Designing a Minibinder for a Bacterial YdeI/OmpD-Associated Protein

The target is a bacterial protein of the YdeI/OmpD-associated family, or possibly one domain of it. Its site is largely helical, centred on the stretch from Pro51 to Asn64, with Lys66, Arg67 and Asn89 nearby. The binder has 87 residues in three helices and initially meets the target through the first two and the loop between them. No binder described here has been made or tested; all structures and binding effects are predicted.

Target sequence: MYPPGLKMVELAKETGTWDALNEVDNLIIPEDLKIAFRDRPNSEVNFQAFPPSVRRGILEWIFNAKRPETRKKRIMETAELAKDNIRANQFR

Starting binder sequence: SPEMRAQLERQKRLLDFILEEKDDPDVLSSIIFLFENRVEDIIENAREEAEETEDEEERERIIRDARIMLIMSRKIYREAFIKYLNQ

Backbone model:
């Protein structure tokens, strides 16, 4: 017998409901991006000051990278541009 | 497939949150860039997978699934754009 909480998680994942609930908070900065920010002064502060729509777009862009090397490139670009208060994955 | 449905639901949810941002000056541009990035990723991922696949029947499936994702993603983003214009 599954614990009730675990069973609900498995059912939500099968129906797609769990993925939708978890991604509601996609303003969470993943750990590898946090590490990249730590190496670049002012980058995280500038990123957090971007409008919520911009932050969601950048985080989604990073999330959608299928290959690890693509993800790493997107993370490094995000952090390097944020250091200069520039938004990755946009024209401006 | 379950993976395709999950990705489409994620796109819908993200767009709903972006459209709910009332004092955000970049909602429209963010919707546009999200769509452009999604299309680019779908096409590039399908191209790379098809190039690595020798079985012709499986290559045709990869391309067909990418077309379905493009069509469904376009519908989702069109709906978001219409909602934006009606605000």
């Amino acid at each position: 017998m599954y614990p009730p909480g675990l069973k609900m998680v498995e059912l939500a994942k099968e129906t797609g409901t769990w993925d939708a609930l978890n991604e509601v908070d996609n303003l969470i900065i993943p750990e590898d991006l946090k590490i990249a920010f730590r190496d670049r002064p002012n980058s995280e502060v500038n990123f957090q000051a971007f409008p919520p729509s911009v932050r969601r777009g950048i985080l989604e862009w990073i999330f959608n990278a299928k290959r690890p090397e693509t993800r790493k490139k997107r993370i490094m670009e995000t952090a390097e541009l944020a250091k200069d208060n520039i938004r990755a994955n946009q024209f401006r | 497939s379950p993976e395709m449905r999950a990705q489409l639901e994620r796109q819908k949810r993200l767009l709903d949150f972006i459209l709910e941002e009332k004092d955000d000056p970049d909602v429209l541009s963010s919707i546009i860039f999200l769509f452009e990035n999604r299309v680019e990723d779908i096409i590039e991922n399908a191209r790379e997978e098809a190039e690595e696949t020798e079985d012709e029947e499986e290559r045709e499936r990869i391309i067909r699934d990418a077309r379905i994702m493009l069509i469904m993603s376009r519908k989702i983003y069109r709906e978001a754009f219409i909602k934006y214009l009606n605000q």

(1) For isoleucine in place of both Asp24 and Val27, with alanine in place of Asp41, predicted binding is far lower than for the starting design. The variant cannot be reliably placed on the target. Asp24, in the binder's loop, had hydrogen-bonded to target Ser53, which Val27 only grazed, and Asp41 had formed a salt bridge with target Arg74. Hydrocarbon side chains can supply neither polar interaction, a likely cost. The starting design is kept.

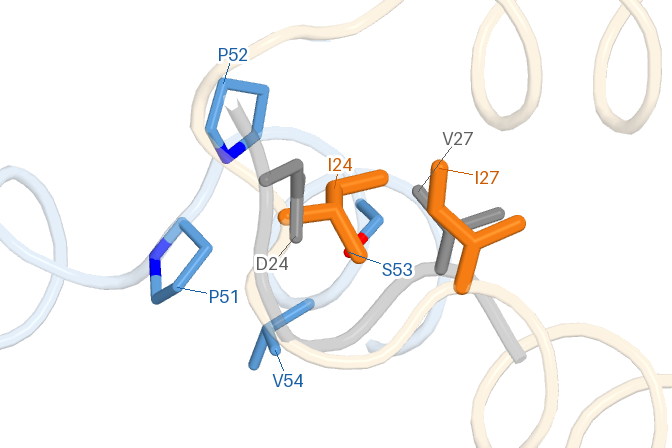
Isoleucines in place of Asp24 and Val27, laid onto the earlier pose near target Pro51 to Val54, with old side chains gray, new ones orange and target residues blue. In every panel, a dashed line is a polar contact in that particular model; a bond that most other predictions lack is treated as absent in the text.

(2) Owing to isoleucine in place of Phe17, threonine in place of Ser30 and aspartate in place of Asn45, the modelled complex strengthens. Ile17, on helix 1, keeps the contact with target Arg56 and adds Asp25. Thr30, on helix 2, still hydrogen-bonds to the backbone of target Ser53 but exchanges that residue's side chain for Asn89 as a partner. Asp45 puts a complementary charge against target Lys66. Binder Phe33 and Asn37 also gain interactions with target Trp61, so the benefit may be shared. All three mutations are carried forward.

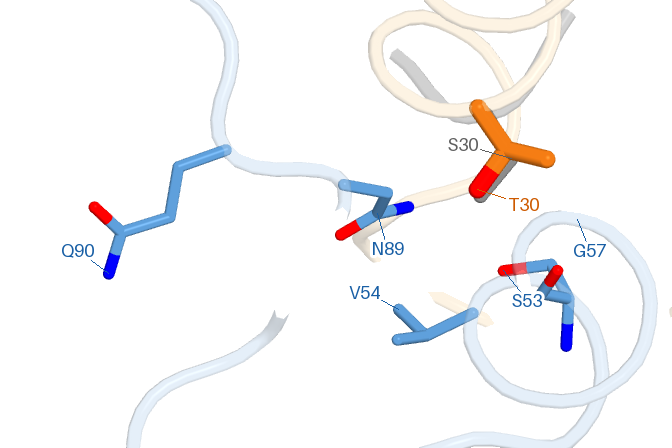
Threonine in place of Ser30, with target Ser53, Gly57 and Asn89.

(3) Methionine in place of Gln11 and aspartate in place of Glu49 are evaluated next, and the result is predicted to bind more tightly than the best design so far. Neither old residue had a steady target contact, nor does Met11. Asp49, however, forms salt bridges with target Lys66 and Arg67. The shorter side chain probably positions its charge better for this basic loop. Both mutations are retained.

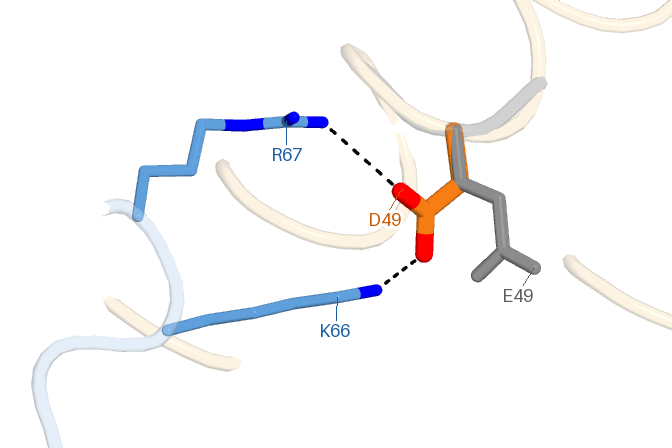
Aspartate in place of Glu49, with target Lys66 and Arg67.

(4) Checked computationally, glutamate in place of Asp24, leucine in place of Phe33 and arginine in place of Leu34 look like a large downgrade. No dependable binding geometry emerges. Phe33 had rested against target Trp61 and Asn89, and Leu34 against Gly57 and Glu60. A long, charged arginine may fit poorly over the glycine, while glutamate may overreach target Ser53. The variant is discarded.

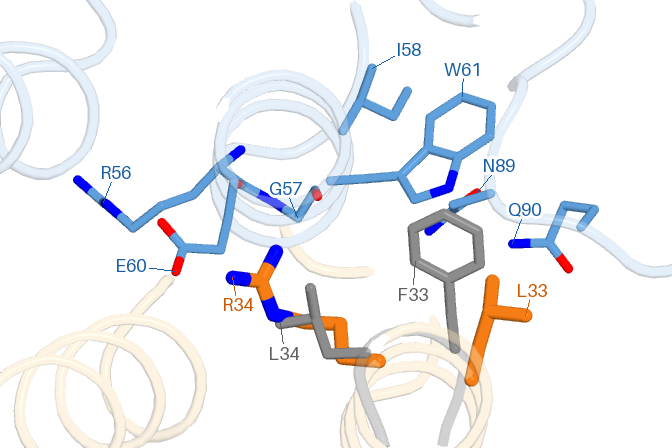
Leucine in place of Phe33 and arginine in place of Leu34, laid onto the earlier pose by target Gly57, Glu60 and Trp61.

(5) For serine in place of Arg10, asparagine in place of Asp26 and tyrosine in place of Phe33, predicted binding is much lower. The variant's position on the target is uncertain. It removes the charges that paired Arg10 with target Glu60 and Asp26 with target Arg87, and adds a hydroxyl to the ring that met target Trp61. Any of these could contribute, and none is kept.

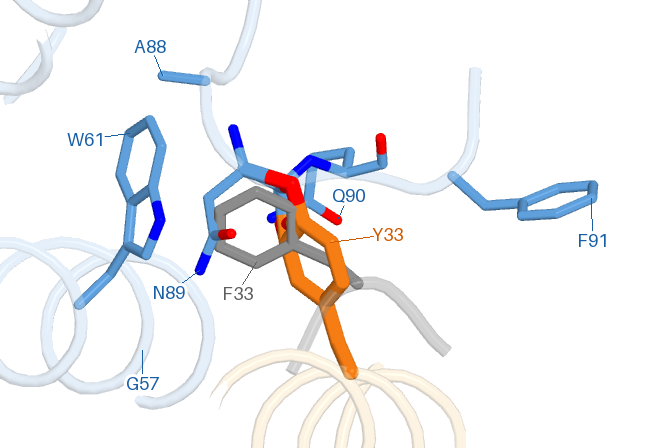
Tyrosine in place of Phe33, with target Trp61, Asn89 and Phe91.

(6) With serine in place of Gln7 and alanine in place of Glu9, the modelled complex holds about as before. These helix 1 positions make no lasting target contact in either design, which probably explains their tolerance. The best design so far is unchanged.

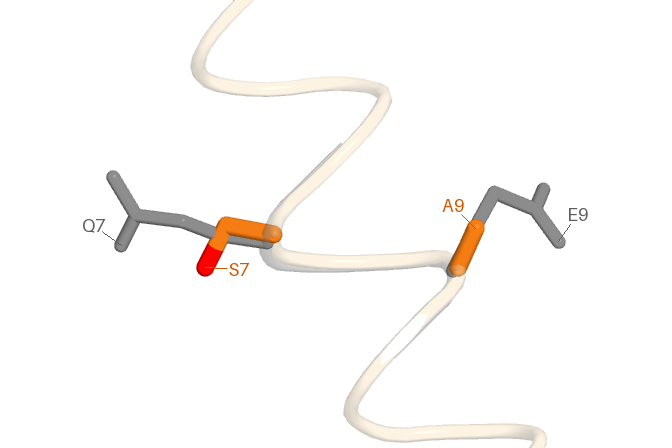
Serine in place of Gln7 and alanine in place of Glu9, with no target residue close enough to draw.

(7) Threonine in place of Ile32 and histidine in place of Met69 give a binder predicted to be looser than the best design so far. Neither position steadily touches the target before or after, so the contacts do not explain the decline. More polar residues might disturb packing between the binder's own helices. Both mutations are dropped.

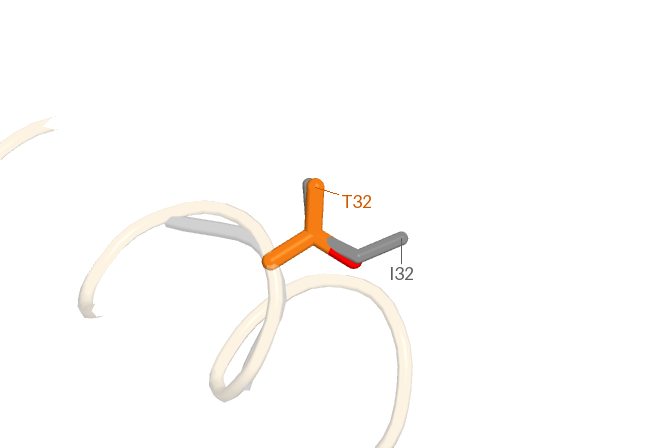
Threonine in place of Ile32, with no target residue close enough to draw.

(8) In computation, lysine in place of Leu14, tyrosine in place of Glu21 and serine in place of Phe33 amount to a severe downgrade. No trustworthy complex is obtained. Leu14 had lain against target Arg56 and Glu60, Glu21 had paired with the charge of Arg56, and Phe33 had covered target Trp61. Giving up hydrophobic surface and a salt bridge together plausibly unseats the binder. The variant is set aside.

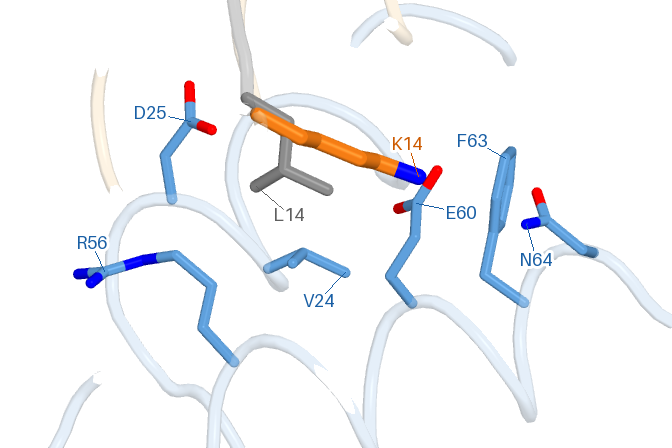
Lysine in place of Leu14, laid onto the earlier pose near target Val24, Arg56 and Glu60.

(9) For leucine in place of Arg13 and arginine in place of Asn37, predicted binding is lower. Leu13 cannot maintain the salt bridge to target Asp25. Arg37 still leans on target Trp61 but lacks the hydrogen bond made by the compact asparagine. Either loss could be responsible, and neither mutation is adopted.

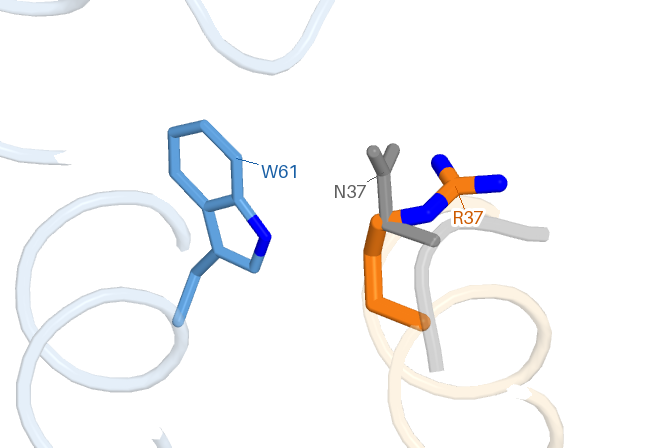
Arginine in place of Asn37, with target Trp61.

(10) Owing to asparagine in place of Asp16, alanine in place of Glu20 and lysine in place of Arg59, the modelled complex strengthens. None of these positions contacts the target steadily. Binder Leu14 gains target Val24 while binder Arg10 leaves target Leu21, but the Val24 contact also appeared in the weaker variant 7, so the contacts offer no clear explanation. Reduced negative charge on helix 1 may help. This becomes the best design so far.

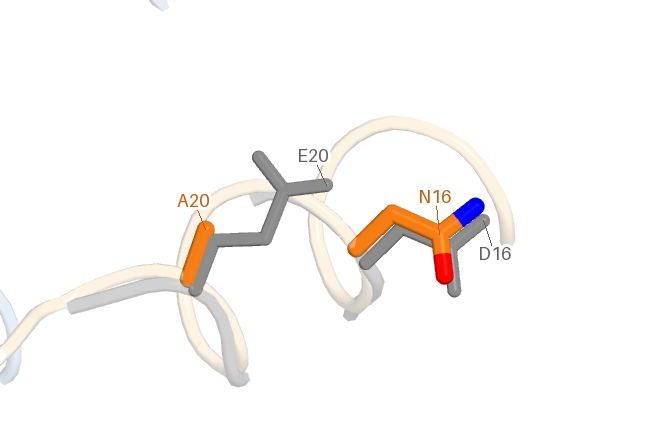
Asparagine in place of Asp16 and alanine in place of Glu20, with no target residue close enough to draw.

(11) Serine in place of Gln7 and leucine in place of Glu48 yield a binder predicted to be about as tight as the best design so far. Position 7 remains off the interface. Leu48 stays against target Arg67 without the former salt bridge, perhaps at little cost because binder Asp49 and Glu52 also pair with that arginine. The variant is not carried forward.

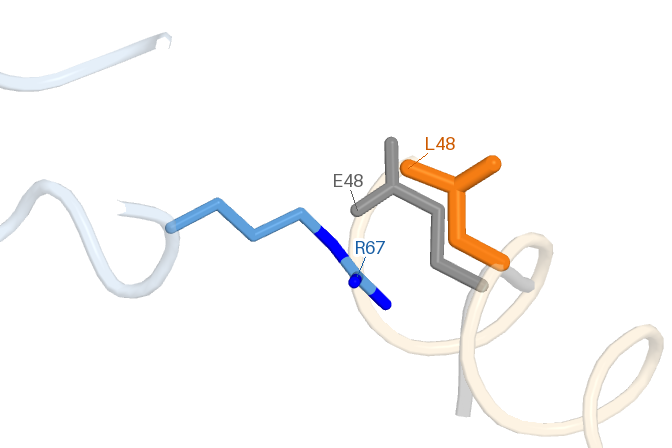
Leucine in place of Glu48, with target Arg67.

(12) Assessed by modelling, leucine in place of Phe33, phenylalanine in place of Leu34 and valine in place of Glu40 appear to be a major downgrade. Leu33 leaves target Trp61 for Asn89, Gln90 and Phe91, and binder Asn37 loses its hydrogen bond to Trp61. The bulkier Phe34 adds target Arg56, which binder Leu14 no longer reaches; position 40 stays out of contact. The new contacts seem a poor substitute for the old, and the variant is rejected.

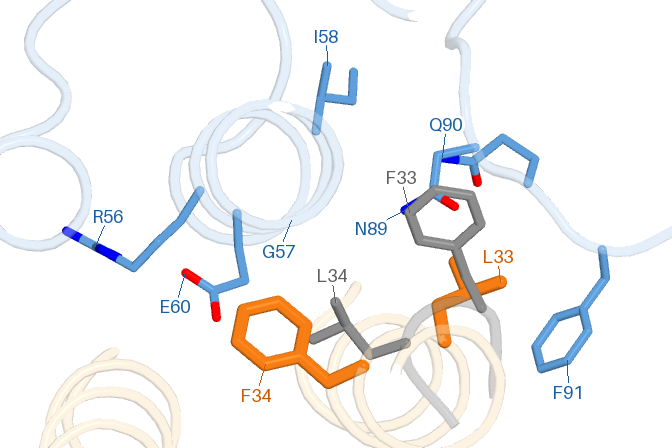
Leucine in place of Phe33 and phenylalanine in place of Leu34, with target Arg56, Gly57, Asn89 and Phe91.

(13) For arginine in place of Leu14 and glutamine in place of Arg38, predicted binding is far lower. Arg14 gains salt bridges with target Asp25 and Glu60 but loses the leucine's contact with Arg56. Position 38 merely brushes target Asn64 in both designs. As with lysine in variant 8, a charge at position 14 may be unable to replace close hydrophobic packing. Neither mutation is kept.

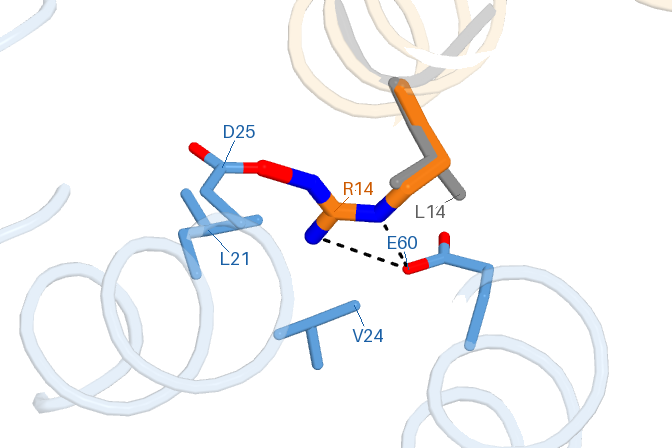
Arginine in place of Leu14, with the old binder laid onto the new pose near target Val24, Asp25 and Glu60.

(14) With alanine in place of Glu9, leucine in place of Glu48 and phenylalanine in place of Tyr84, the modelled complex is about as stable as before. Positions 9 and 84 have no steady target partner, and Leu48 again touches target Arg67 without pairing with its charge. That salt bridge thus appears dispensable. The best design so far stands.

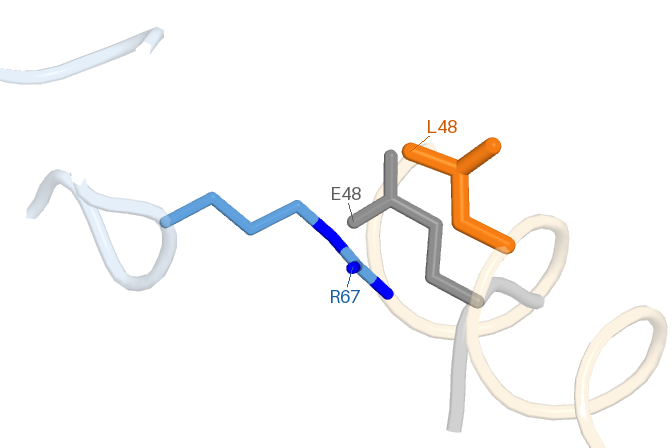
Leucine in place of Glu48, with target Arg67.

(15) Tyrosine in place of both Val27 and Phe33, with glutamine in place of Glu40, produces a binder predicted to be much looser. Tyr33 hydrogen-bonds to the backbone of target Phe91 but abandons Trp61. Tyr27 only skims target Ser53, as valine did, and Gln40 has no steady partner. Binder Asp23 takes over Ser53 from Asp24, suggesting that the loop has slipped. The variant is discarded.

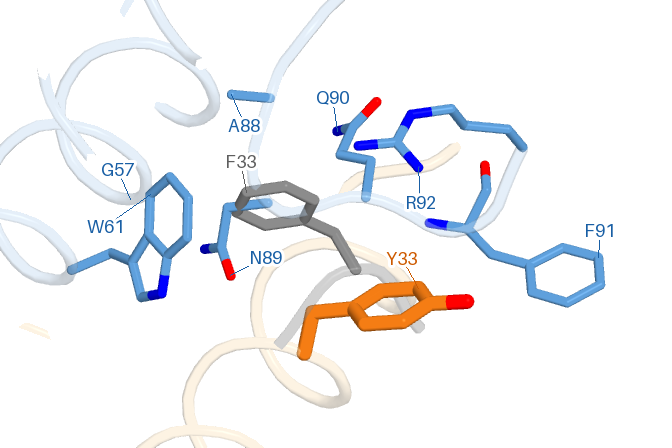
Tyrosine in place of Phe33, with target Trp61, Asn89 and Phe91.

(16) Examined in the model, lysine in place of Arg10, tyrosine in place of Glu48 and threonine in place of Glu52 look like a large downgrade. Lys10 preserves the charge but turns from target Glu60 and Phe63 to Leu21, while binder Arg38 picks up Glu60. Tyr48 still touches target Arg67, yet that arginine loses its salt bridges to binder positions 48, 49 and 52. Both ends of the interface may suffer, and no mutation is retained.

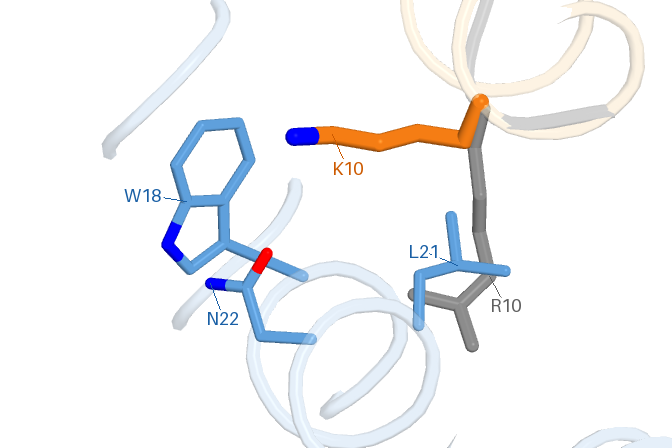
Lysine in place of Arg10, with the old binder laid onto the new pose near target Trp18, Leu21 and Asn22.

(17) For arginine in place of Ile17 and aspartate in place of Glu48, predicted binding is roughly steady. Arg17 loses target Asp25 and lies against Arg56 despite their like charges; its flexibility may ease the repulsion. Asp48 preserves the salt bridge to target Arg67. The best design so far remains.

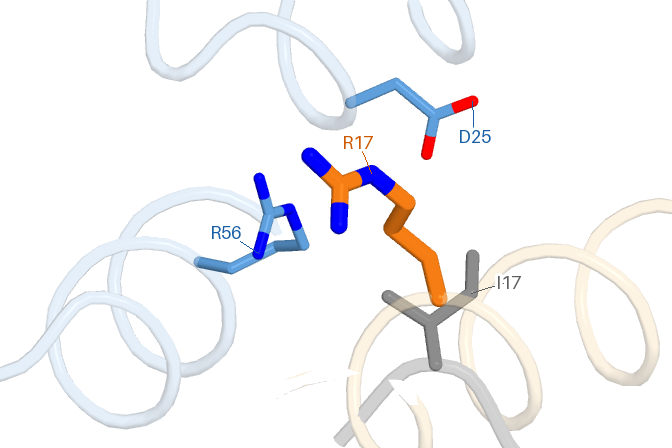
Arginine in place of Ile17, with target Asp25 and Arg56.

(18) Owing to histidine in place of Ser29, tyrosine in place of Thr30 and methionine in place of Asn37, the modelled complex weakens sharply. Its geometry becomes unreliable. Ser29 had no steady contact, but Thr30 had linked target Ser53 and Asn89, where a tyrosine is probably too large. Methionine also cannot reproduce the hydrogen bond from Asn37 to target Trp61. The variant is dropped.

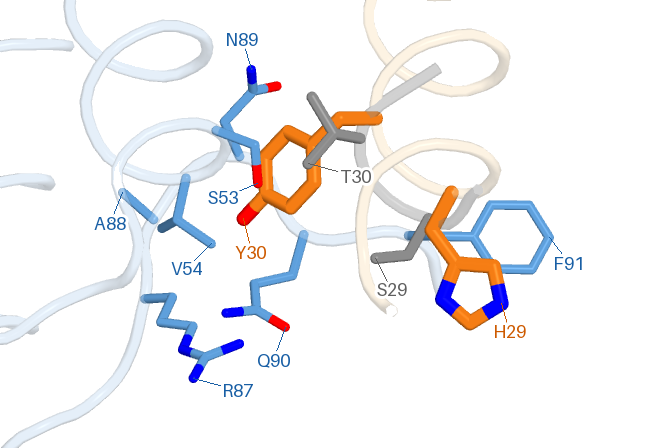
Tyrosine in place of Thr30 and histidine in place of Ser29, with target Ser53, Val54 and Asn89.

(19) Phenylalanine in place of Ile17, proline in place of Ser29 and leucine in place of Phe33 give a binder predicted to be looser than the best design so far. Phe17 keeps the isoleucine's partners, whereas Leu33 trades target Trp61 and Asn89 for Gln90. Binder Thr30 and Asn37 lose their hydrogen bonds to target Ser53 and Trp61, respectively. Pro29 has no steady contact but could distort helix 2. These mutations are not adopted.

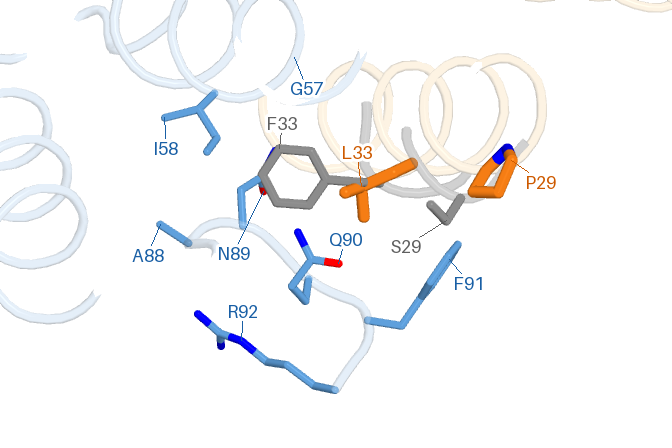
Leucine in place of Phe33 and proline in place of Ser29, with target Gly57, Asn89 and Gln90.

The best design overall is variant 10, which adds Asn16, Ala20 and Lys59 to the previously retained Met11, Ile17, Thr30, Asp45 and Asp49. It is predicted to bind far better than the starting design, through a confidently modelled interface.

Final binder sequence: SPEMRAQLERMKRLLNIILAEKDDPDVLSTIIFLFENRVEDIIEDAREDAEETEDEEEKERIIRDARIMLIMSRKIYREAFIKYLNQ

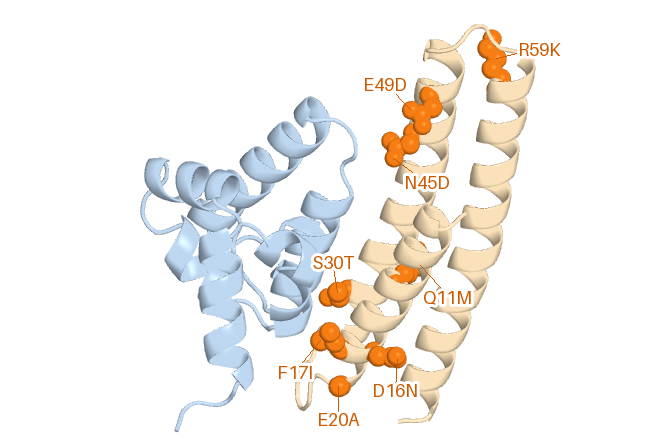
The final complex, with the target pale blue, the binder pale orange and side chains that differ from the start as orange spheres.

Because mutations were always combined, the preferences of individual positions are inferences. The predictions favor a hydrophobic centre, with binder Phe33 against target Trp61 and Asn89, Leu34 over target Gly57, and Leu14 against target Val24, Arg56 and Glu60. Compact polar residues suit its borders: binder Asp24 at target Ser53, Thr30 between target Ser53 and Asn89, and Asn37 at target Trp61.

Farther out, the predictions favor complementary charges. Binder Arg10 and Arg13 meet target Glu60 and Asp25, while binder Glu21, Asp26 and Asp41 meet target Arg56, Arg87 and Arg74. An acidic patch on helix 2, notably Asp49 and Glu52, faces the target's Lys66–Arg67 loop. Binder positions 7, 9, 17 and 48 appear more tolerant.

The changes to avoid are replacing Phe33, even with tyrosine or leucine, placing positive charge at 14 or 34, enlarging 24, 30 or 37, and stripping the acidic patch. Each occurred only in variants predicted to bind less well, some of which had gained new hydrogen bonds or salt bridges.